Biochemist: A histidine stands out at this site, the kind of residue HPt domains use to relay a phosphoryl group. The target is an HPt domain-containing protein from Pirellulaceae, and the binder is a helical minibinder of 66 residues.

Target: MDSGSGVQDNELFDELIIEFVDSLEGYLQRMDDFVASKDLDALGREAHKLKGCSGTLGFQKIRLRSELLEHQVRAAFWEEIEPSVAGLWEEIRAVNIDHIRERFLLSKSSGSAS

Starting binder: PISIAALRAFLGPDAIEIFIEIMIRLIMRLGRELRRSKDPEERRRLRRRLDRLIRQLPEFIDFYLN

Predicted starting complex, target first:
């Protein structure tokens, strides 16, 4: 029996979104570390990965800022890199985590009596 | 909403590492919720979610490693 799971897919996707948002601080802290150690290769790889994942999951502003950072790293524009990482910090803090958590809690509550 | 299997088709090799990380974090969180749950319907729902993630994860890892 491999049919009839459409509602559960919606809840699972919402949970993946929550996990992605919850992981963003860790990814940005790692980027801060690479800025401090001047590791352009590592920073560029993190920016590239964040661009791909955020774009796929529908976080367009994060994707665009990650793409900008990746470009700046490739060009070794050091004076622009630190402000760009700070811009990513601003964007992930601006993500409406309360709205996302509310969707998660409502999804969890609709599956059981509360 | 897109199925987890369909997400692999869109991610490509460069983005997939982060996605594997969030899948693992979700698996661990759902596992903790299952251990704490006393409601049989909730436990069945959590188990189905866990089984789906666990079944999908090796394919994502294989794609990442190849």
């Amino acid at each position: 029996m491999d049919s009839g799971s459409g509602v559960q897919d919606n809840e699972l996707f919402d949970e993946l979104i929550i996990e992605f948002v919850d992981s963003l601080e860790g990814y940005l802290q790692r980027m801060d570390d690479f800025v401090a150690s001047k590791d352009l290769d590592a920073l560029g790889r993190e920016a590239h990965k964040l661009k791909g994942c955020s774009g796929t999951l529908g976080f367009q502003k994060i994707r665009l800022r990650s793409e900008l950072l990746e470009h700046q790293v490739r060009a070794a524009f050091w004076e622009e890199i630190e402000p760009s990482v700070a811009g990513l910090w601003e964007e992930i803090r601006a993500v409406n985590i309360d709205h996302i958590r509310e969707r998660f809690l409502l999804s969890k509550s609709s599956g059981s009596a509360s | 909403p897109i199925s987890i299997a369909a997400l692999r088709a869109f991610l490509g090799p460069d983005a997939i590492e982060i996605f594997i990380e969030i899948m693992i974090r979700l698996i661990m969180r759902l596992g903790r919720e299952l251990r704490r749950s006393k409601d049989p319907e909730e436990r069945r729902r959590l188990r189905r979610r866990l089984d789906r993630l666990i079944r999908q994860l090796p394919e994502f890892i294989d794609f990442y490693l190849n």

Structural biologist: That histidine is the target's His48, on a helical surface mixing hydrophobic and charged side chains. Every structure and change in binding here is computed, not measured. Each variant is compared with the parent, the best design so far.

Biochemist: The binder's Leu26, in helix 2, rests against the target's Glu15, Leu16 and Glu19. What does Leu26Phe do?

Structural biologist: It is predicted to impair binding severely, and no reliable bound arrangement emerges. The rigid ring may be too bulky here.

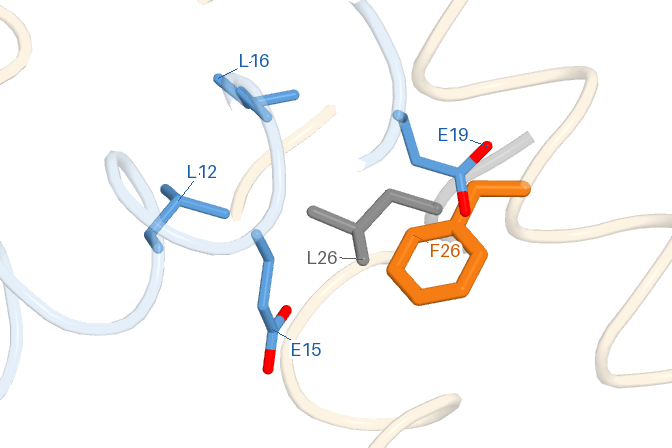
Leu26Phe near the target's Glu15, Leu16 and Glu19, with the old side chain gray, the new one orange and target residues blue. The close-ups each come from a single predicted structure, whose polar contacts are dashed; the text goes by what most predictions agree on, which may be fewer bonds.

Biochemist: In helix 3, Arg49 touches the target's Leu12 and forms a salt bridge with Glu15. How about Arg49Leu?

Structural biologist: This is predicted to boost binding greatly and becomes the parent. Leucine meets the target's Glu11 and Leu12, while the binder's Arg45 gains a salt bridge with Glu11. Covering Leu12 with a nonpolar side chain probably outweighs the lost charge pair.

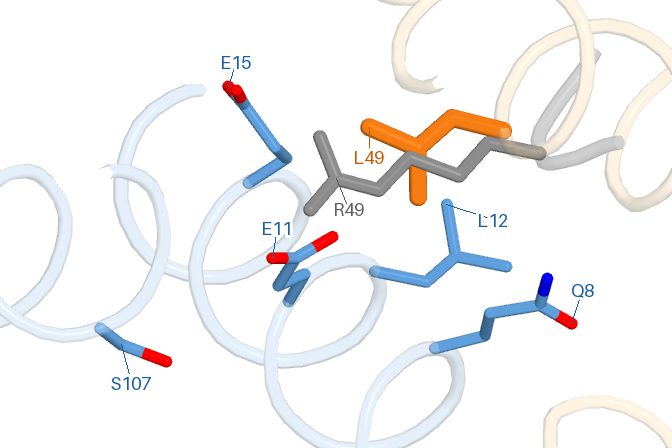
Arg49Leu beside the target's Glu11, Leu12 and Glu15.

Biochemist: And Ile22Trp, where the helix 2 isoleucine lies against the target's Glu19 and Phe20?

Structural biologist: The swap is predicted to destabilize the complex badly, so Ile22 stays. The binder's placement becomes uncertain, perhaps because the large indole cannot fit between the helices.

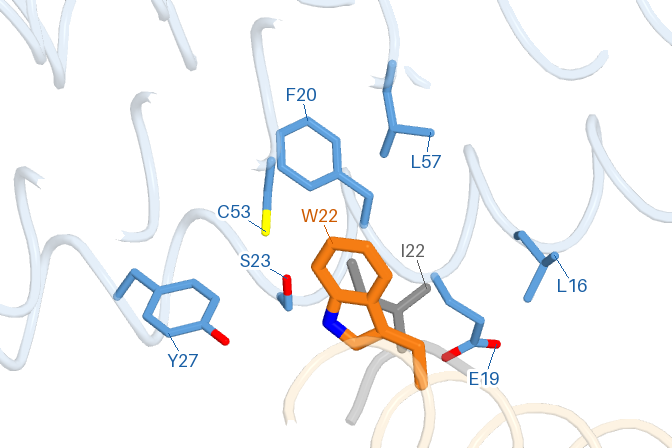
Ile22Trp with the target's Leu16, Glu19 and Phe20.

Biochemist: Phe19, also in helix 2, contacts the target's Leu16 and Cys53. What about Phe19Met?

Structural biologist: That is predicted to improve binding and is carried forward. Methionine keeps the target's Leu16 and reaches Leu57 in place of Cys53. A flexible chain may follow this hydrophobic surface better than a flat ring.

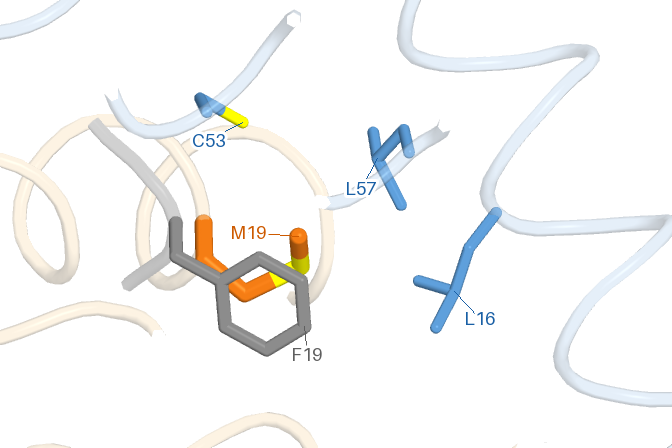
Phe19Met among the target's Leu16, Cys53 and Leu57.

Biochemist: Helix 1 puts Leu11 on the target's Cys53 and Thr56. How does Leu11Phe fare?

Structural biologist: It is predicted to diminish binding, and leucine remains. The ring keeps the target's Thr56 but trades Cys53 for Gly52, and the binder's Pro1 leaves the target's Asn10. The extra bulk may displace helix 1.

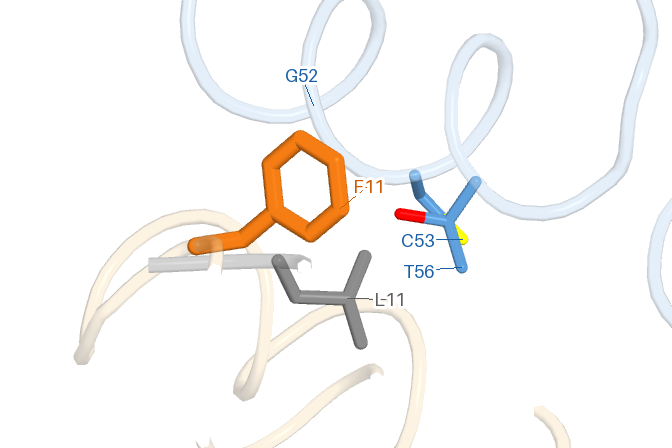
Leu11Phe near the target's Gly52, Cys53 and Thr56.

Biochemist: Asp14, in a loop, touches the target's His48, while Met28 in helix 2 has no lasting target contact. What of Asp14Leu + Met28Arg?

Structural biologist: The pair is predicted to impair binding and is dropped. Leu14 lies against the target's His48 and Lys49, and Arg28 finds no steady partner. The contacts don't explain the loss, and either swap could be responsible.

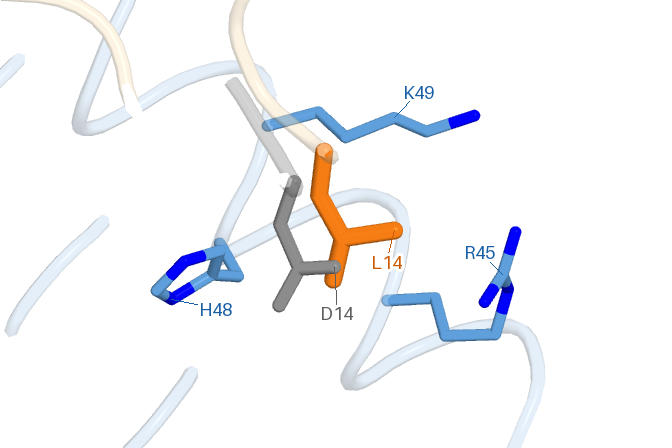
Asp14Leu beside the target's His48 and Lys49.

Biochemist: Take Met19Ser + Glu21Phe in helix 2. Met19 touches the target's Leu16 and Leu57, and Glu21 pairs with the target's Arg30.

Structural biologist: Together they are predicted to destabilize the complex greatly, with no dependable docking, so the parent stands. Serine would give up hydrophobic packing and phenylalanine a salt bridge, but their shares can't be separated.

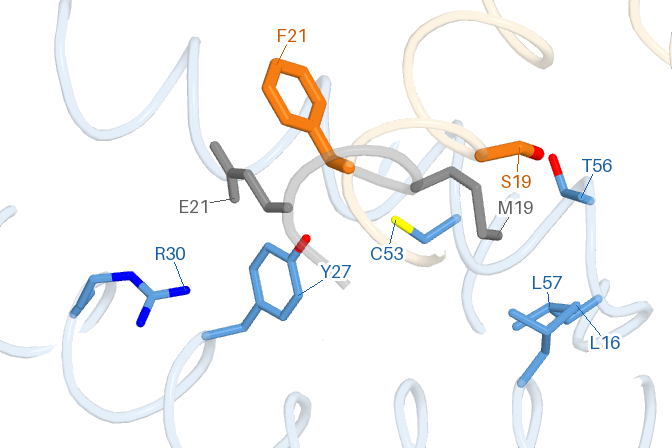
Met19Ser + Glu21Phe with the target's Leu16, Arg30 and Leu57.

Biochemist: Ile18, in helix 2, nestles among the target's Tyr27, Lys49, Leu50 and Cys53. What happens with Ile18Met?

Structural biologist: Predicted binding hardly changes, so the parent is kept. Methionine exchanges the target's Lys49 for Phe20 and retains the rest. This pocket seems to accept either hydrophobic shape.

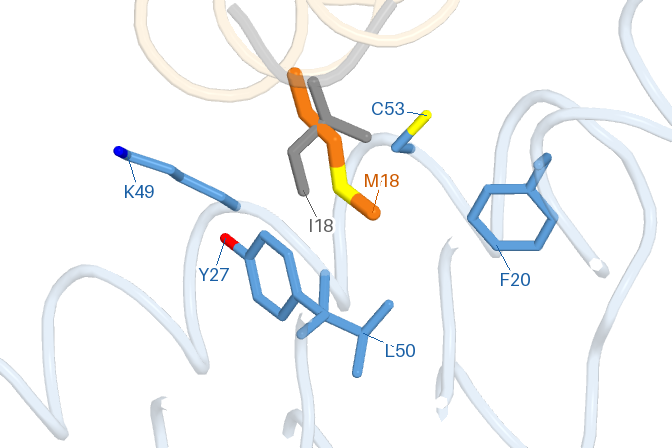
Ile18Met among the target's Phe20, Tyr27, Lys49, Leu50 and Cys53.

Biochemist: And Ile4Phe + Ile18Met? Ile18 sits in that same pocket, and Ile4 in helix 1 touches the target's Leu12 and Leu16.

Structural biologist: This combination is predicted to stabilize the complex and becomes the parent. Both positions keep their partners, and the binder's Arg25 gains a hydrogen bond to the target's Ser23. Since Ile18Met alone is neutral, Phe4 probably supplies the gain, perhaps by covering the leucines more fully.

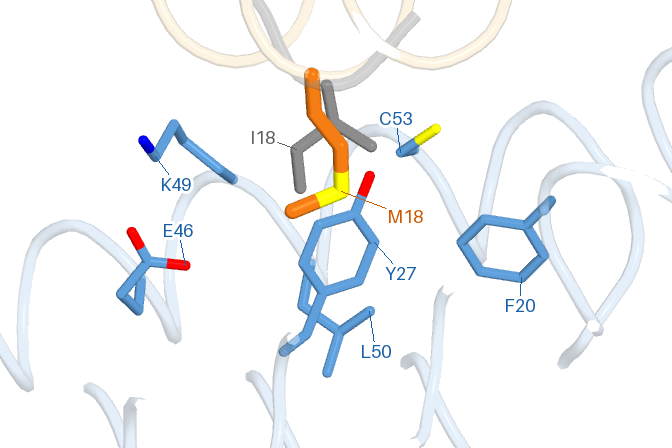
Ile18Met with the target's Tyr27, Lys49, Leu50 and Cys53.

Biochemist: Here Asp14 still touches the target's His48, and Glu21 only grazes its Tyr27 and Arg30. What does Asp14Arg + Glu21Asp give?

Structural biologist: It is predicted to leave binding about the same and isn't adopted. Arg14 stays on His48 and Asp21 hydrogen-bonds to Tyr27, while the binder's Arg25 loses the target's Ser23. These positions may be tolerant, or the effects may cancel.

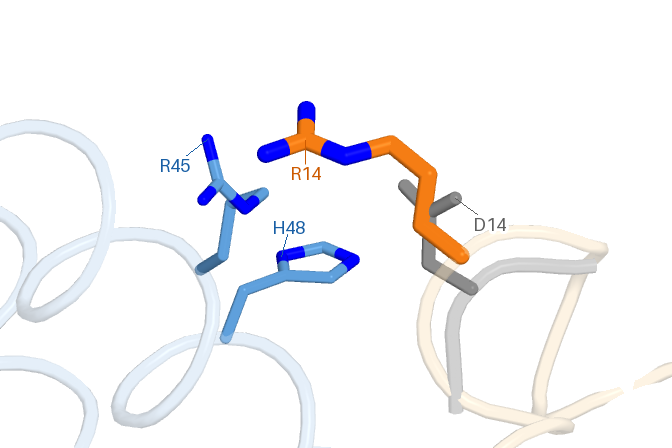
Asp14Arg near the target's His48 and Arg45.

Biochemist: Ala5 in helix 1 makes no regular target contact, and Leu53 in helix 3 rests on the target's Leu12. How about Ala5Val + Leu53Arg?

Structural biologist: That variant is predicted to diminish binding sharply and is set aside. Val5 remains unengaged, while Arg53 touches Leu12 and forms a salt bridge with the target's Glu15. Placing a charge against that hydrophobic leucine may cost more than the bridge returns, though valine could contribute.

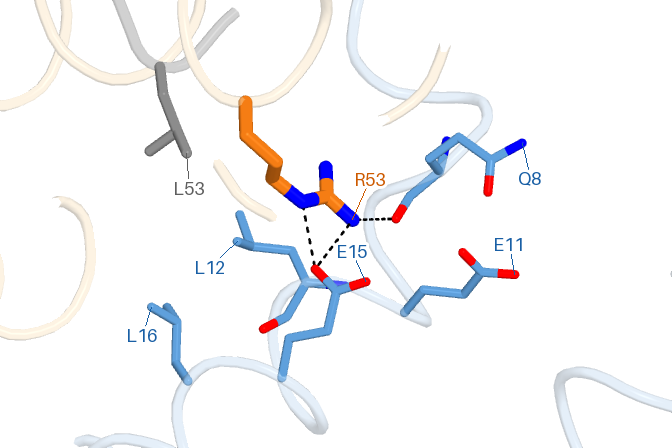
Leu53Arg beside the target's Leu12, Glu15 and Leu16.

Biochemist: Consider Arg45Tyr + Leu53Glu in helix 3. Arg45 has salt bridges to the target's Glu11 and Glu15, and Leu53 again starts on Leu12.

Structural biologist: These swaps are predicted to impair binding heavily, so neither is kept. Tyr45 touches Glu11 without the bridges, and Glu53 still meets Leu12. Both variants with a charge at binder position 53 suffer, suggesting it should stay nonpolar, although neither isolates that swap.

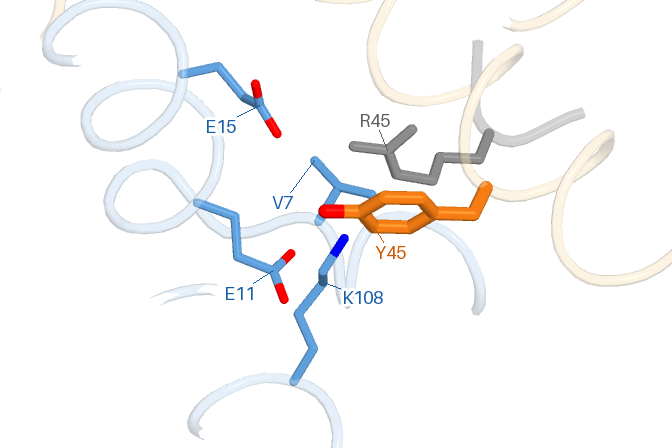
Arg45Tyr near the target's Glu11, Glu15 and Lys108.

Biochemist: What about Leu26Met, with the leucine still against the target's Glu15, Leu16 and Glu19?

Structural biologist: It is predicted to destabilize the complex, and Leu26 stays. Methionine has the same partners, so contacts alone don't explain it. With phenylalanine also disfavored, leucine's compact, branched shape may be what matters.

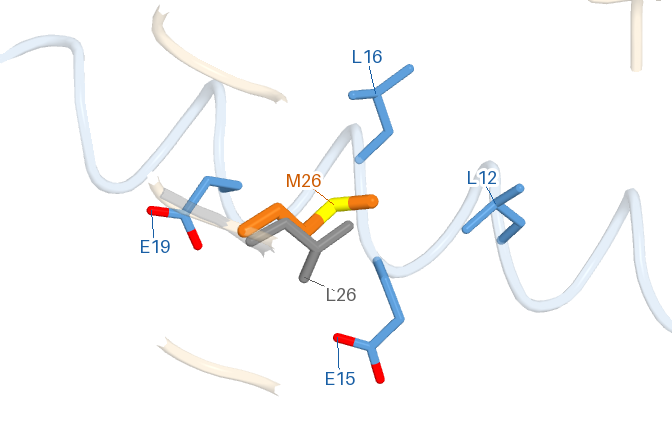
Leu26Met with the target's Glu15, Leu16 and Glu19.

Biochemist: Leu7 in helix 1 touches the target's Phe13 and Thr56. Arg25 in helix 2 pairs with the target's Glu19 and hydrogen-bonds to Ser23. What does Leu7Met + Arg25Lys do?

Structural biologist: The pair is predicted to improve binding and gives a new parent. Met7 keeps only Thr56, Lys25 keeps only Ser23, and the binder's Pro1 picks up Phe13. Contacts with the target's His48 and Lys49 also thin out, so the gain has no evident cause, and neither swap can be credited alone.

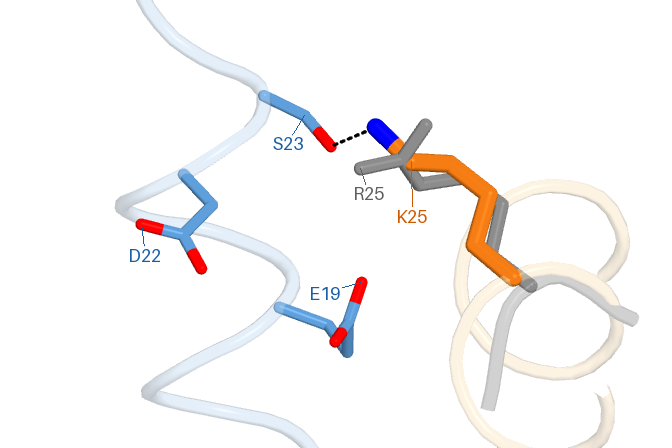
Arg25Lys near the target's Glu19, Asp22 and Ser23.

Biochemist: Phe10 in helix 1 lies over the target's Gly52, Gly55 and Thr56. And Phe10Gln?

Structural biologist: Binding is predicted to be essentially unchanged, so Phe10 remains. Glutamine touches only Thr56, suggesting that the ring's cover of the glycines adds little.

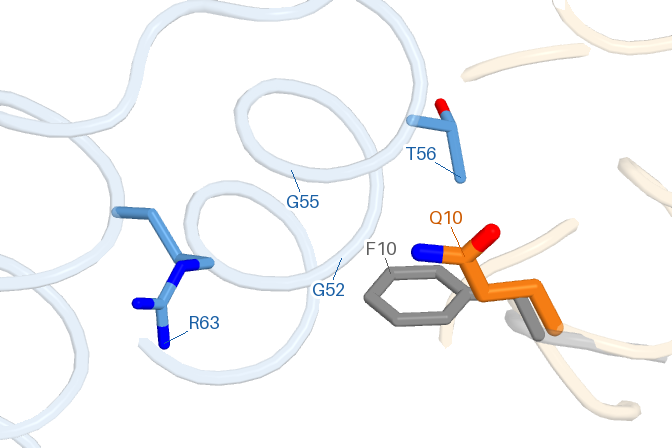
Phe10Gln beside the target's Gly52, Gly55 and Thr56.

Biochemist: Leu30 in helix 2 just brushes the target's Glu15. How does Leu30Lys fare?

Structural biologist: It makes no real difference to predicted binding and isn't retained. Lysine forms a salt bridge with Glu15, but a bridge at the rim may barely repay the water it displaces.

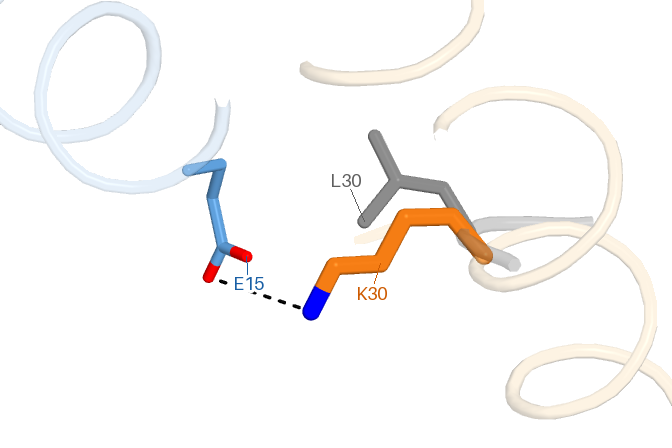
Leu30Lys next to the target's Glu15.

Biochemist: Which design comes out best overall?

Structural biologist: The one carrying Ile4Phe + Leu7Met + Ile18Met + Phe19Met + Arg25Lys + Arg49Leu. It is predicted to boost binding greatly over the start, with a confidently modelled interface.

Final binder: PISFAAMRAFLGPDAIEMMIEIMIKLIMRLGRELRRSKDPEERRRLRRLLDRLIRQLPEFIDFYLN

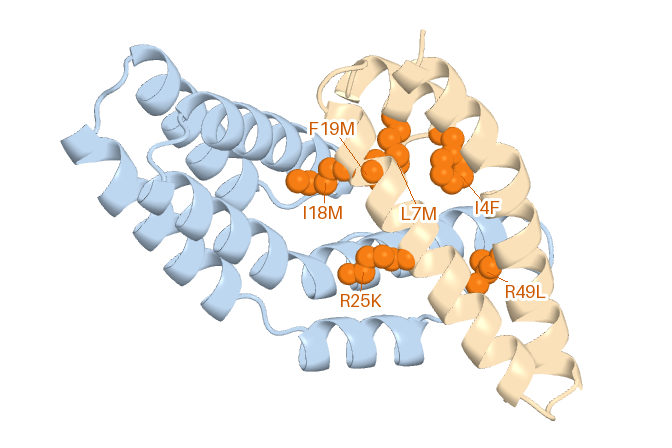
The whole final complex, with the target pale blue, the binder pale orange and side chains that differ from the start as orange spheres.

Biochemist: So what does this target want from a binder?

Structural biologist: The predictions favor well-fitted hydrophobic cover of the target's Leu12 and Leu16, from the binder's Phe4, Leu26, Leu49 and Leu53. Around the target's Phe20, Tyr27, Cys53 and Leu57, they favor aliphatic side chains: leucine at binder position 11, isoleucine or methionine at 18, methionine at 19 and isoleucine at 22. The binder's Arg29 and Arg45 complement the acidic stretch of Glu11, Glu15 and Glu19, though neither is tested alone, while binder positions 10 and 30 look tolerant. The predictions argue against large rings at 11, 22 and 26, methionine at 26, arginine at 49 and probably any charge at 53. An added salt bridge appears to be no substitute for a good hydrophobic fit.